Q: The target is bacterial ribose 5-phosphate isomerase B: MTPSRIVFATDHAGYPLKETLKQYLQDKGVDIVDTGAFSEDVVDYPEIMRKGAAAVLEYGCLGIFLGGSGNGEAIAANKVSGIRAAVVWSEETAKLARAHNDANVMCLGGRLIDPDMAKKCSDVFLSTAFEGGRHEKRVKDLE
The starting binder is an antibody Fv: VH: QVQLLESGAELARPGASVKLSCKASGYTSTSSIFQWVRQRPGQGLEWIGAIYPGDGKTRYSQKFKGKATLTADTSSSTASMQLSSLASEDSAVYYCARREHYEDYWGQGTSVTVSS VL: DIQMTQSPSSLSASLGGKVTITCKANQDVGYGLAWYQHKPGKGPRLLIYYVDDLHSGISSRFSGSGSGRDYSFSISNLEPEDAATYYCLQRLRGLGTFGGGTKLEIK

Predicted complex (target, then binder):
Amino acid sequence: MTPSRIVFATDHAGYPLKETLKQYLQDKGVDIVDTGAFSEDVVDYPEIMRKGAAAVLEYGCLGIFLGGSGNGEAIAANKVSGIRAAVVWSEETAKLARAHNDANVMCLGGRLIDPDMAKKCSDVFLSTAFEGGRHEKRVKDLE
Amino acid sequence: QVQLLESGAELARPGASVKLSCKASGYTSTSSIFQWVRQRPGQGLEWIGAIYPGDGKTRYSQKFKGKATLTADTSSSTASMQLSSLASEDSAVYYCARREHYEDYWGQGTSVTVSS
Amino acid sequence: DIQMTQSPSSLSASLGGKVTITCKANQDVGYGLAWYQHKPGKGPRLLIYYVDDLHSGISSRFSGSGSGRDYSFSISNLEPEDAATYYCLQRLRGLGTFGGGTKLEIK
């Protein structure tokens, strides 16, 4: 029996939701690698996202990155080779991030998404496998 | 405090195999990574490989593919490395390390001596 | 495998001084770089991970910087216990490569 592992990274705007999701997933037995931020103090999100991305690649696991809207976090993460970050706001977008796009990072807007929806997205993201098949060529072409 | 209990020194003949072990006290976690590193006399550190005990995924440096085989047993919190086809250049001190998030815990080293 | 070229291979410095050690990778390793201290008879000791994050309990006299392929490590206010061999380690994508090491002597 192998528990899931998740890398968290957030700027100050996503910090409260990160702590909520961290506790929620810990309670479900998920191993957490938290790369920050560790407070609501204003931070430079591109560096934090790049360090979170390094952890995702090092551990070979999925990541949840958070910001105000999640857009800057996804853009920063996607600059790192090997990262496929997708902004998620619904269970369907979480599912298709994985199933069709082999996303290894889900980005959430901590000022926009309801915490209960964020928990549902996390559950879907962690439990959805990449479908492969016709999607595989498109995903490889991104590299 | 996490402690790593390493197997004892090994003396082996060329062509033989040895198995080194590294047991983490106080943990049954499947989330940590066990790494193996060696240092030959007068040389620097060489990274050998790593294993995730929970799912058995492994990574090897190219130099050690075919030389080292890593396994892990989560029920005993033990990582093992088998070194095969030993040669004199395999004489070294071998370290195991457990990495859990940002924490690194290192063993004291296990000496392997290969002589005829 | 990624290769790391570390320089200098040895250096000598005075108490209270500052030293800088560099590592150059043959490809971009991003933030996947750490620095270790190794003393005879002991296991290696993590000092800095992800380029510039101090490991728990490590003095702020140790610092790291760099990006891409070029990385630096510095020790300020040298103390006698800083005499050791120092290594960079890249950990990109779960693989590792040590630099060749820098033996530091304190006069």
How does it sit on the target?

A: All structures and binding outcomes here are computed, not measured. Numbering is sequential along each chain, and binder residues are marked VH or VL.

VH Ile33 and VH Tyr52 rest against target Tyr59, while VH His101 and VH Tyr102 lie along the target strand around Val33. VH Arg99 and VL Arg91 form salt bridges with Glu58 on a target helix. Further along that helix, VL Tyr31, VL Tyr50, VL Asp52 and VL Asp53 surround target Lys51.

Q: VH Thr30 grazes target Pro3. What happens if we mutate threonine 30 to glycine?

A: Predicted binding is roughly unchanged, so the starting design remains the running best. Glycine makes no lasting contact, suggesting that the brush with Pro3 contributes little.

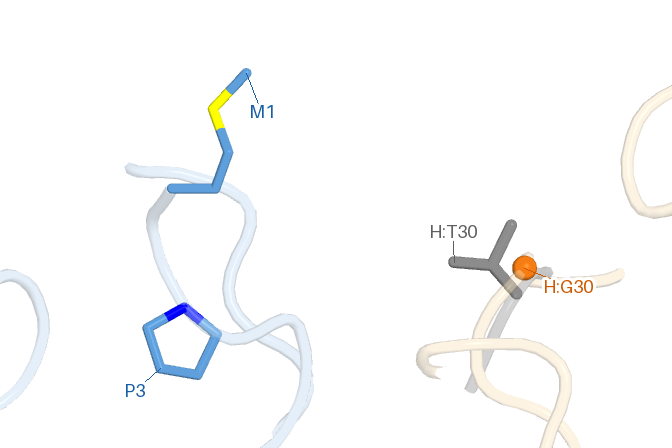
VH threonine 30 to glycine near target Met1 and Pro3, with the old side chain gray, the new residue orange and the target blue. Here and below, any dashes link polar atoms that lie close in one sampled model; the text follows the consensus of the predictions, so the two can differ.

Q: VH Ser32 just reaches target Arg5. Is VH serine 32 to threonine, together with VH threonine 30 to asparagine, predicted to strengthen or weaken binding?

A: Neither; it stays about the same, and the pair is dropped. VH Asn30 finds no steady partner, and VH Thr32 still only skims Arg5. Both seem peripheral in this pose.

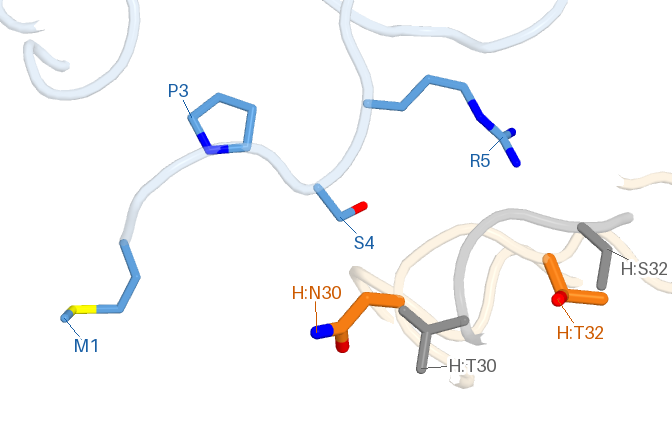
VH threonine 30 to asparagine and serine 32 to threonine, near target Pro3, Ser4 and Arg5.

Q: VH Tyr52 leans on target Tyr59 and hydrogen-bonds to the backbone of target Glu58. Which way does binding move with tyrosine 52 to isoleucine?

A: Upward in the prediction, making this candidate the running best. Isoleucine gives up the hydrogen bond but stays against Tyr59. A compact hydrophobic side chain may fit that ring better.

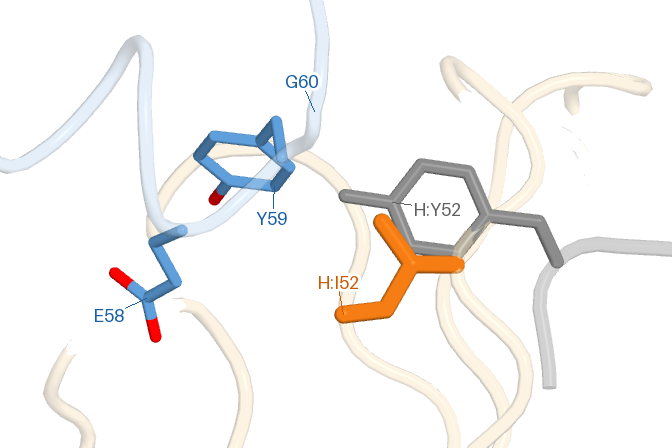
VH tyrosine 52 to isoleucine beside target Glu58, Tyr59 and Gly60, with the old binder overlaid on the new pose.

Q: The VH His101 side chain touches target Val33 and hydrogen-bonds to target Asp31 and the Ile32 backbone. What if we change histidine 101 to phenylalanine?

A: Predicted binding gets weaker, so histidine stays. The pose shifts, and phenylalanine lies against target Val33, Thr35 and Ala55. The added packing apparently cannot replace the hydrogen bonds of histidine's ring nitrogens.

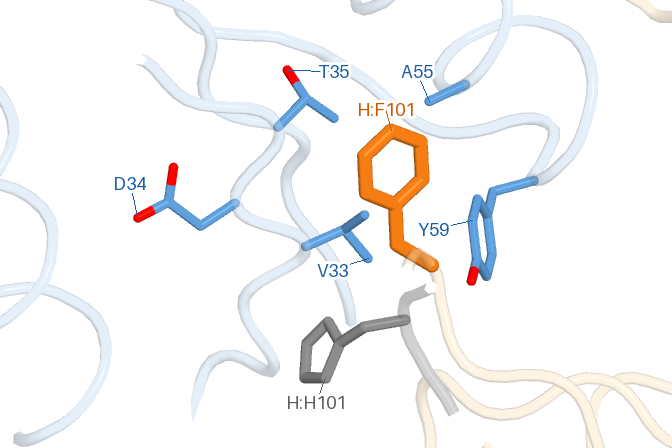
VH histidine 101 to phenylalanine among target Val33, Thr35, Ala55 and Tyr59, with the old binder overlaid on the new pose.

Q: VL Asp52 forms a salt bridge with target Lys51 and sits close to target Glu47. Should aspartate 52 to asparagine strengthen or weaken binding?

A: It is predicted to strengthen it, and joins the running best. Asparagine hydrogen-bonds to both Glu47 and Lys51, and VL Tyr31 gains a hydrogen bond to Glu47. The neutral amide probably relieves repulsion between the acids while still engaging the lysine.

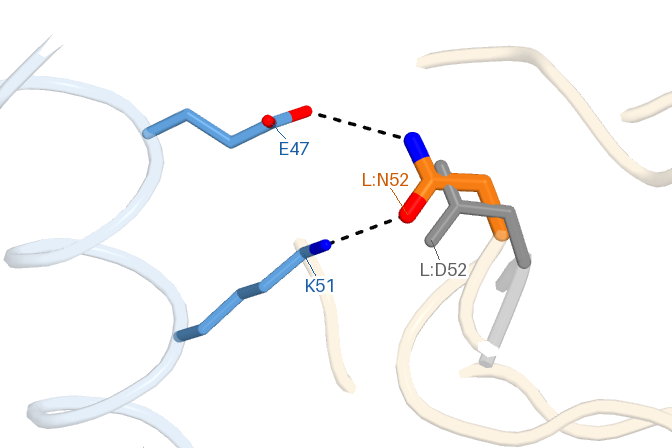
VL aspartate 52 to asparagine beside target Glu47 and Lys51.

Q: VH Ser31 hydrogen-bonds to target Ser4 and Arg5. VL Tyr50 touches target Lys51 and Ala55 and hydrogen-bonds to Glu58. Where does binding go with VH serine 31 to histidine plus VL tyrosine 50 to aspartate?

A: Downward, as modelled, and neither is kept. VH His31 nestles among target Arg5, Asp31, Val33 and Tyr59, but VH His101 loses its hydrogen bonds to the strand. VL Asp50 touches only Lys51. Either the disturbed strand contacts or the lost aromatic cover on the helix could be responsible.

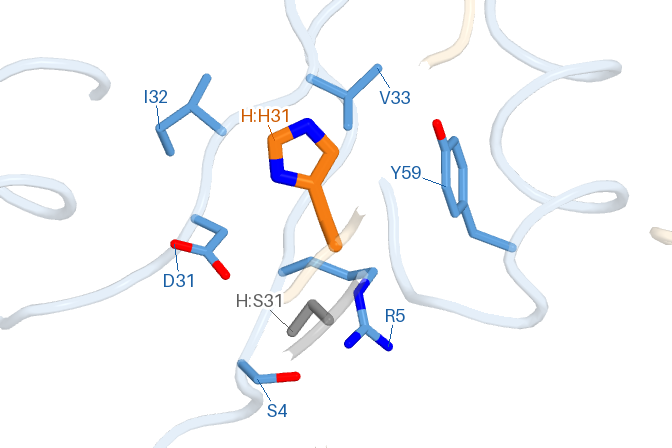
VH serine 31 to histidine among target Ser4, Arg5, Asp31, Val33 and Tyr59.

Q: VL Leu92 has no steady contact, and VL Arg93 hydrogen-bonds to target Ser81. What happens with leucine 92 to phenylalanine and arginine 93 to lysine?

A: Predicted binding improves, and both carry forward. The Ser81 bonds go, and both new side chains settle against target Leu57. Elsewhere, VH Asp55 gains a salt bridge with target Arg5. Covering the hydrophobic leucine plausibly helps, though this candidate cannot separate the two mutations.

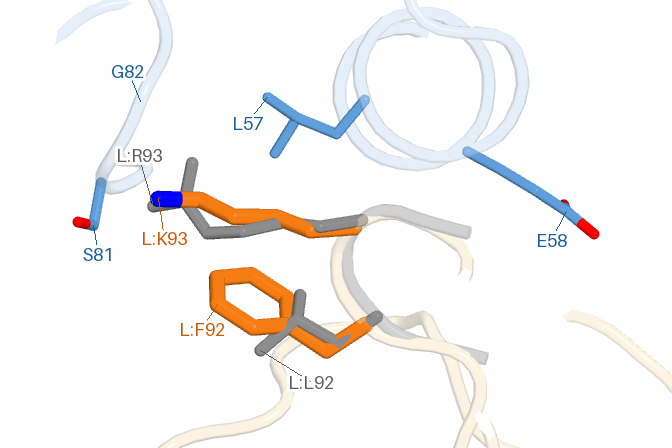
VL leucine 92 to phenylalanine and arginine 93 to lysine, near target Leu57 and Ser81.

Q: VH Lys57 hydrogen-bonds to the backbone of target Gly60. Is lysine 57 to arginine expected to tighten or loosen binding?

A: Neither; predicted binding is about level, so lysine stays. Arginine reaches the backbones of target Tyr59 and Gly60 but brings its positive charge near target Arg5. The effects may cancel.

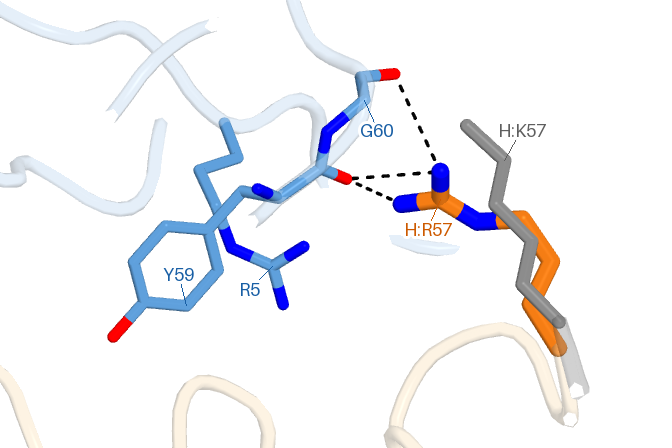
VH lysine 57 to arginine near target Arg5, Tyr59 and Gly60.

Q: VL Phe92 rests on target Leu57. In which direction does phenylalanine 92 to isoleucine take binding?

A: Downward in the prediction, so phenylalanine remains. Isoleucine makes no stable target contact, suggesting that this position needs reach as well as hydrophobicity.

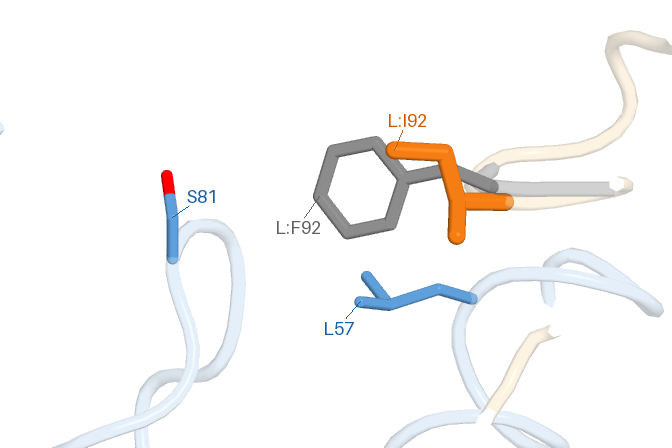
VL phenylalanine 92 to isoleucine near target Leu57 and Ser81.

Q: VH Ser31 now hydrogen-bonds to target Arg5 and Asp31. What if we combine VH serine 31 to alanine with VL phenylalanine 92 to serine, at the Leu57 contact?

A: Modelled binding weakens, and the running best stands. VH Ala31 still touches Arg5 and Asp31 but has no hydroxyl to bond with, and VL Ser92 hardly reaches Leu57. Losing the ring probably costs something again, though alanine may share the blame.

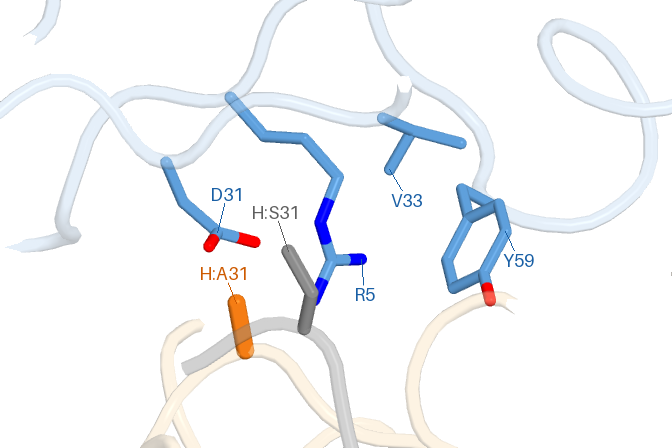
VH serine 31 to alanine among target Arg5, Asp31, Val33 and Tyr59.

Q: VH Arg99 pairs with target Glu58. VL Tyr31 lies across target Glu47, Arg50 and Lys51, hydrogen-bonding to Glu47. Would VH arginine 99 to tyrosine with VL tyrosine 31 to arginine strengthen or weaken binding?

A: It is predicted to weaken it greatly, and both are discarded. No reliable pose emerges, so contacts cannot explain the result. Chemically, removing a salt bridge and placing a positive charge beside Arg50 and Lys51 could both hurt.

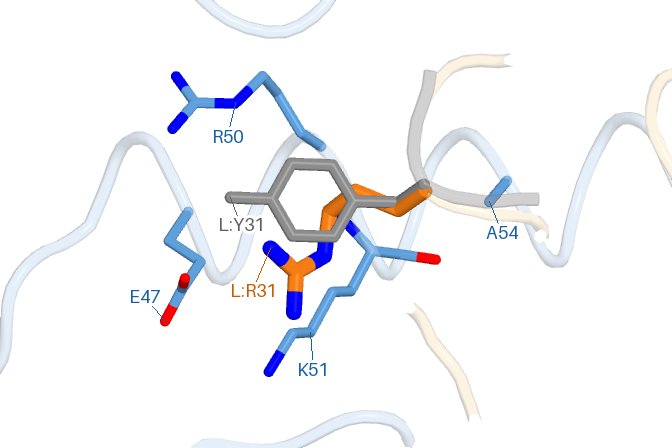
VL tyrosine 31 to arginine near target Glu47, Arg50 and Lys51, with the variant overlaid on the earlier design's pose.

Q: Starting from those same contacts, which way does binding go with VH arginine 99 to isoleucine and VL tyrosine 31 to tryptophan?

A: Steeply downward in the prediction; neither is kept. VL Trp31 preserves the packing but loses the Glu47 hydrogen bond, and VH Ile99 has no steady partner. Both candidates that replace VH Arg99 remove its bridge to Glu58, making that a likely cause, though neither isolates it.

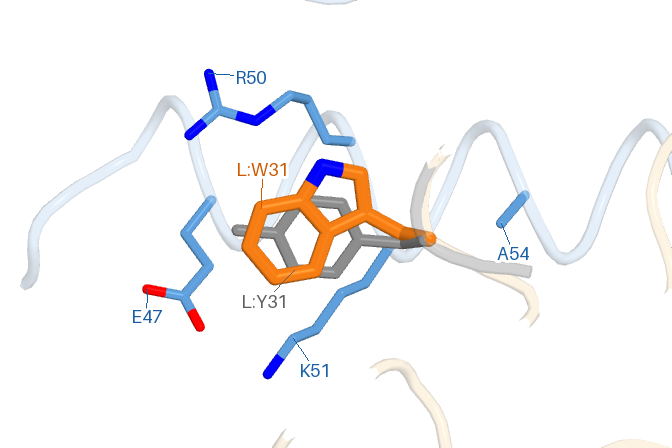
VL tyrosine 31 to tryptophan near target Glu47, Arg50, Lys51 and Ala54.

Q: VL Gly94 lightly brushes target Leu57 and Glu58. What happens with glycine 94 to glutamate?

A: Predicted binding gets weaker, so glycine stays. Glutamate hydrogen-bonds to the target Gly60 backbone and presses against Glu58, while VH Asp55 loses its bridge to target Arg5. Crowding an acid against Glu58 may outweigh the new bond.

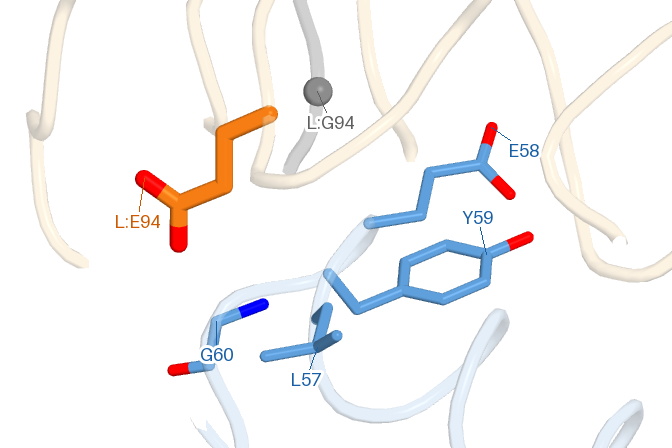
VL glycine 94 to glutamate beside target Leu57, Glu58, Tyr59 and Gly60.

Q: VH Thr28 has no steady contact, while VH Tyr102 touches target Thr35 and hydrogen-bonds to the Asp34 backbone. Is threonine 28 to leucine plus tyrosine 102 to phenylalanine predicted to strengthen or weaken binding?

A: It is predicted to strengthen it, giving a new running best. VH Phe102 lies against target Val33 and Asp34, while VH Leu28 stays unengaged. VH His101 regains its hydrogen bond to target Asp31, and VH Thr30 engages target Ser4. A ring without the hydroxyl may sit better on the strand, but an indirect effect of leucine remains possible.

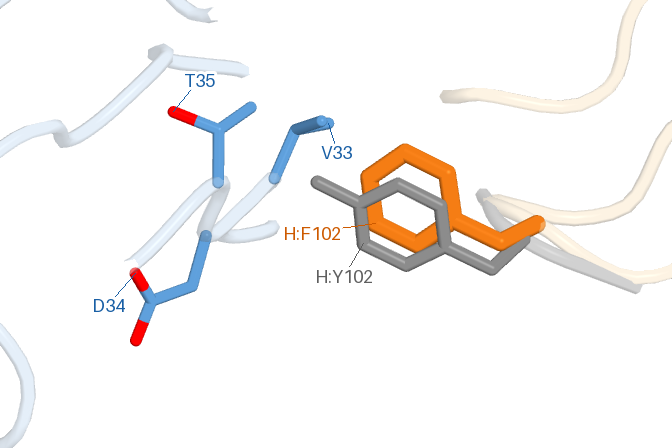
VH tyrosine 102 to phenylalanine beside target Val33, Asp34 and Thr35.

Q: Which design is best overall?

A: The one carrying VH Leu28, Ile52 and Phe102 with VL Asn52, Phe92 and Lys93. It is predicted to bind far better than the start, with a confidently modelled interface: VH: QVQLLESGAELARPGASVKLSCKASGYLSTSSIFQWVRQRPGQGLEWIGAIIPGDGKTRYSQKFKGKATLTADTSSSTASMQLSSLASEDSAVYYCARREHFEDYWGQGTSVTVSS VL: DIQMTQSPSSLSASLGGKVTITCKANQDVGYGLAWYQHKPGKGPRLLIYYVNDLHSGISSRFSGSGSGRDYSFSISNLEPEDAATYYCLQRFKGLGTFGGGTKLEIK

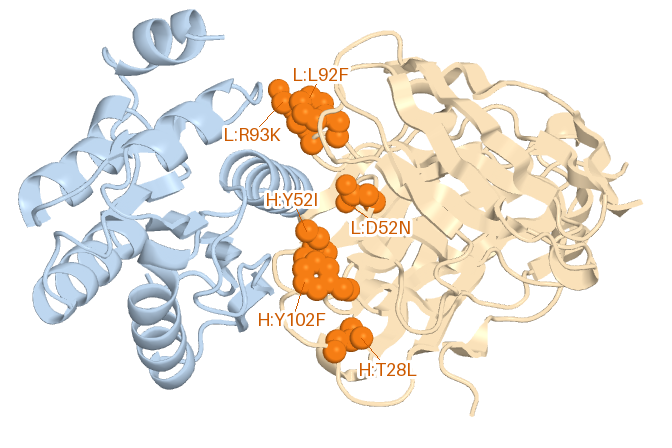
The whole final complex, with the target pale blue, the binder pale orange and side chains that differ from the start as orange spheres.

Q: What does this target want from a binder?

A: Along the helix, the predictions favor arginines at VH 99 and VL 91 facing target Glu58, and tyrosines at VL 31 and VL 50 flanking target Lys51. VL Asp53 pairs with that lysine, but VL 52, close to target Glu47, does better as a neutral amide.

They also favor well-fitted hydrophobic contacts: isoleucine at VH 52 on target Tyr59, phenylalanine at VL 92 on target Leu57, and possibly phenylalanine at VH 102 on target Val33. VH 101 is better as a polar histidine that can bond to target Asp31.

They argue against a smaller side chain at VL 92, glutamate at VL 94 and, above all, replacing VH Arg99 and VL Tyr31 together. Added contacts seem to help little when they bring like charges together or displace existing hydrogen bonds.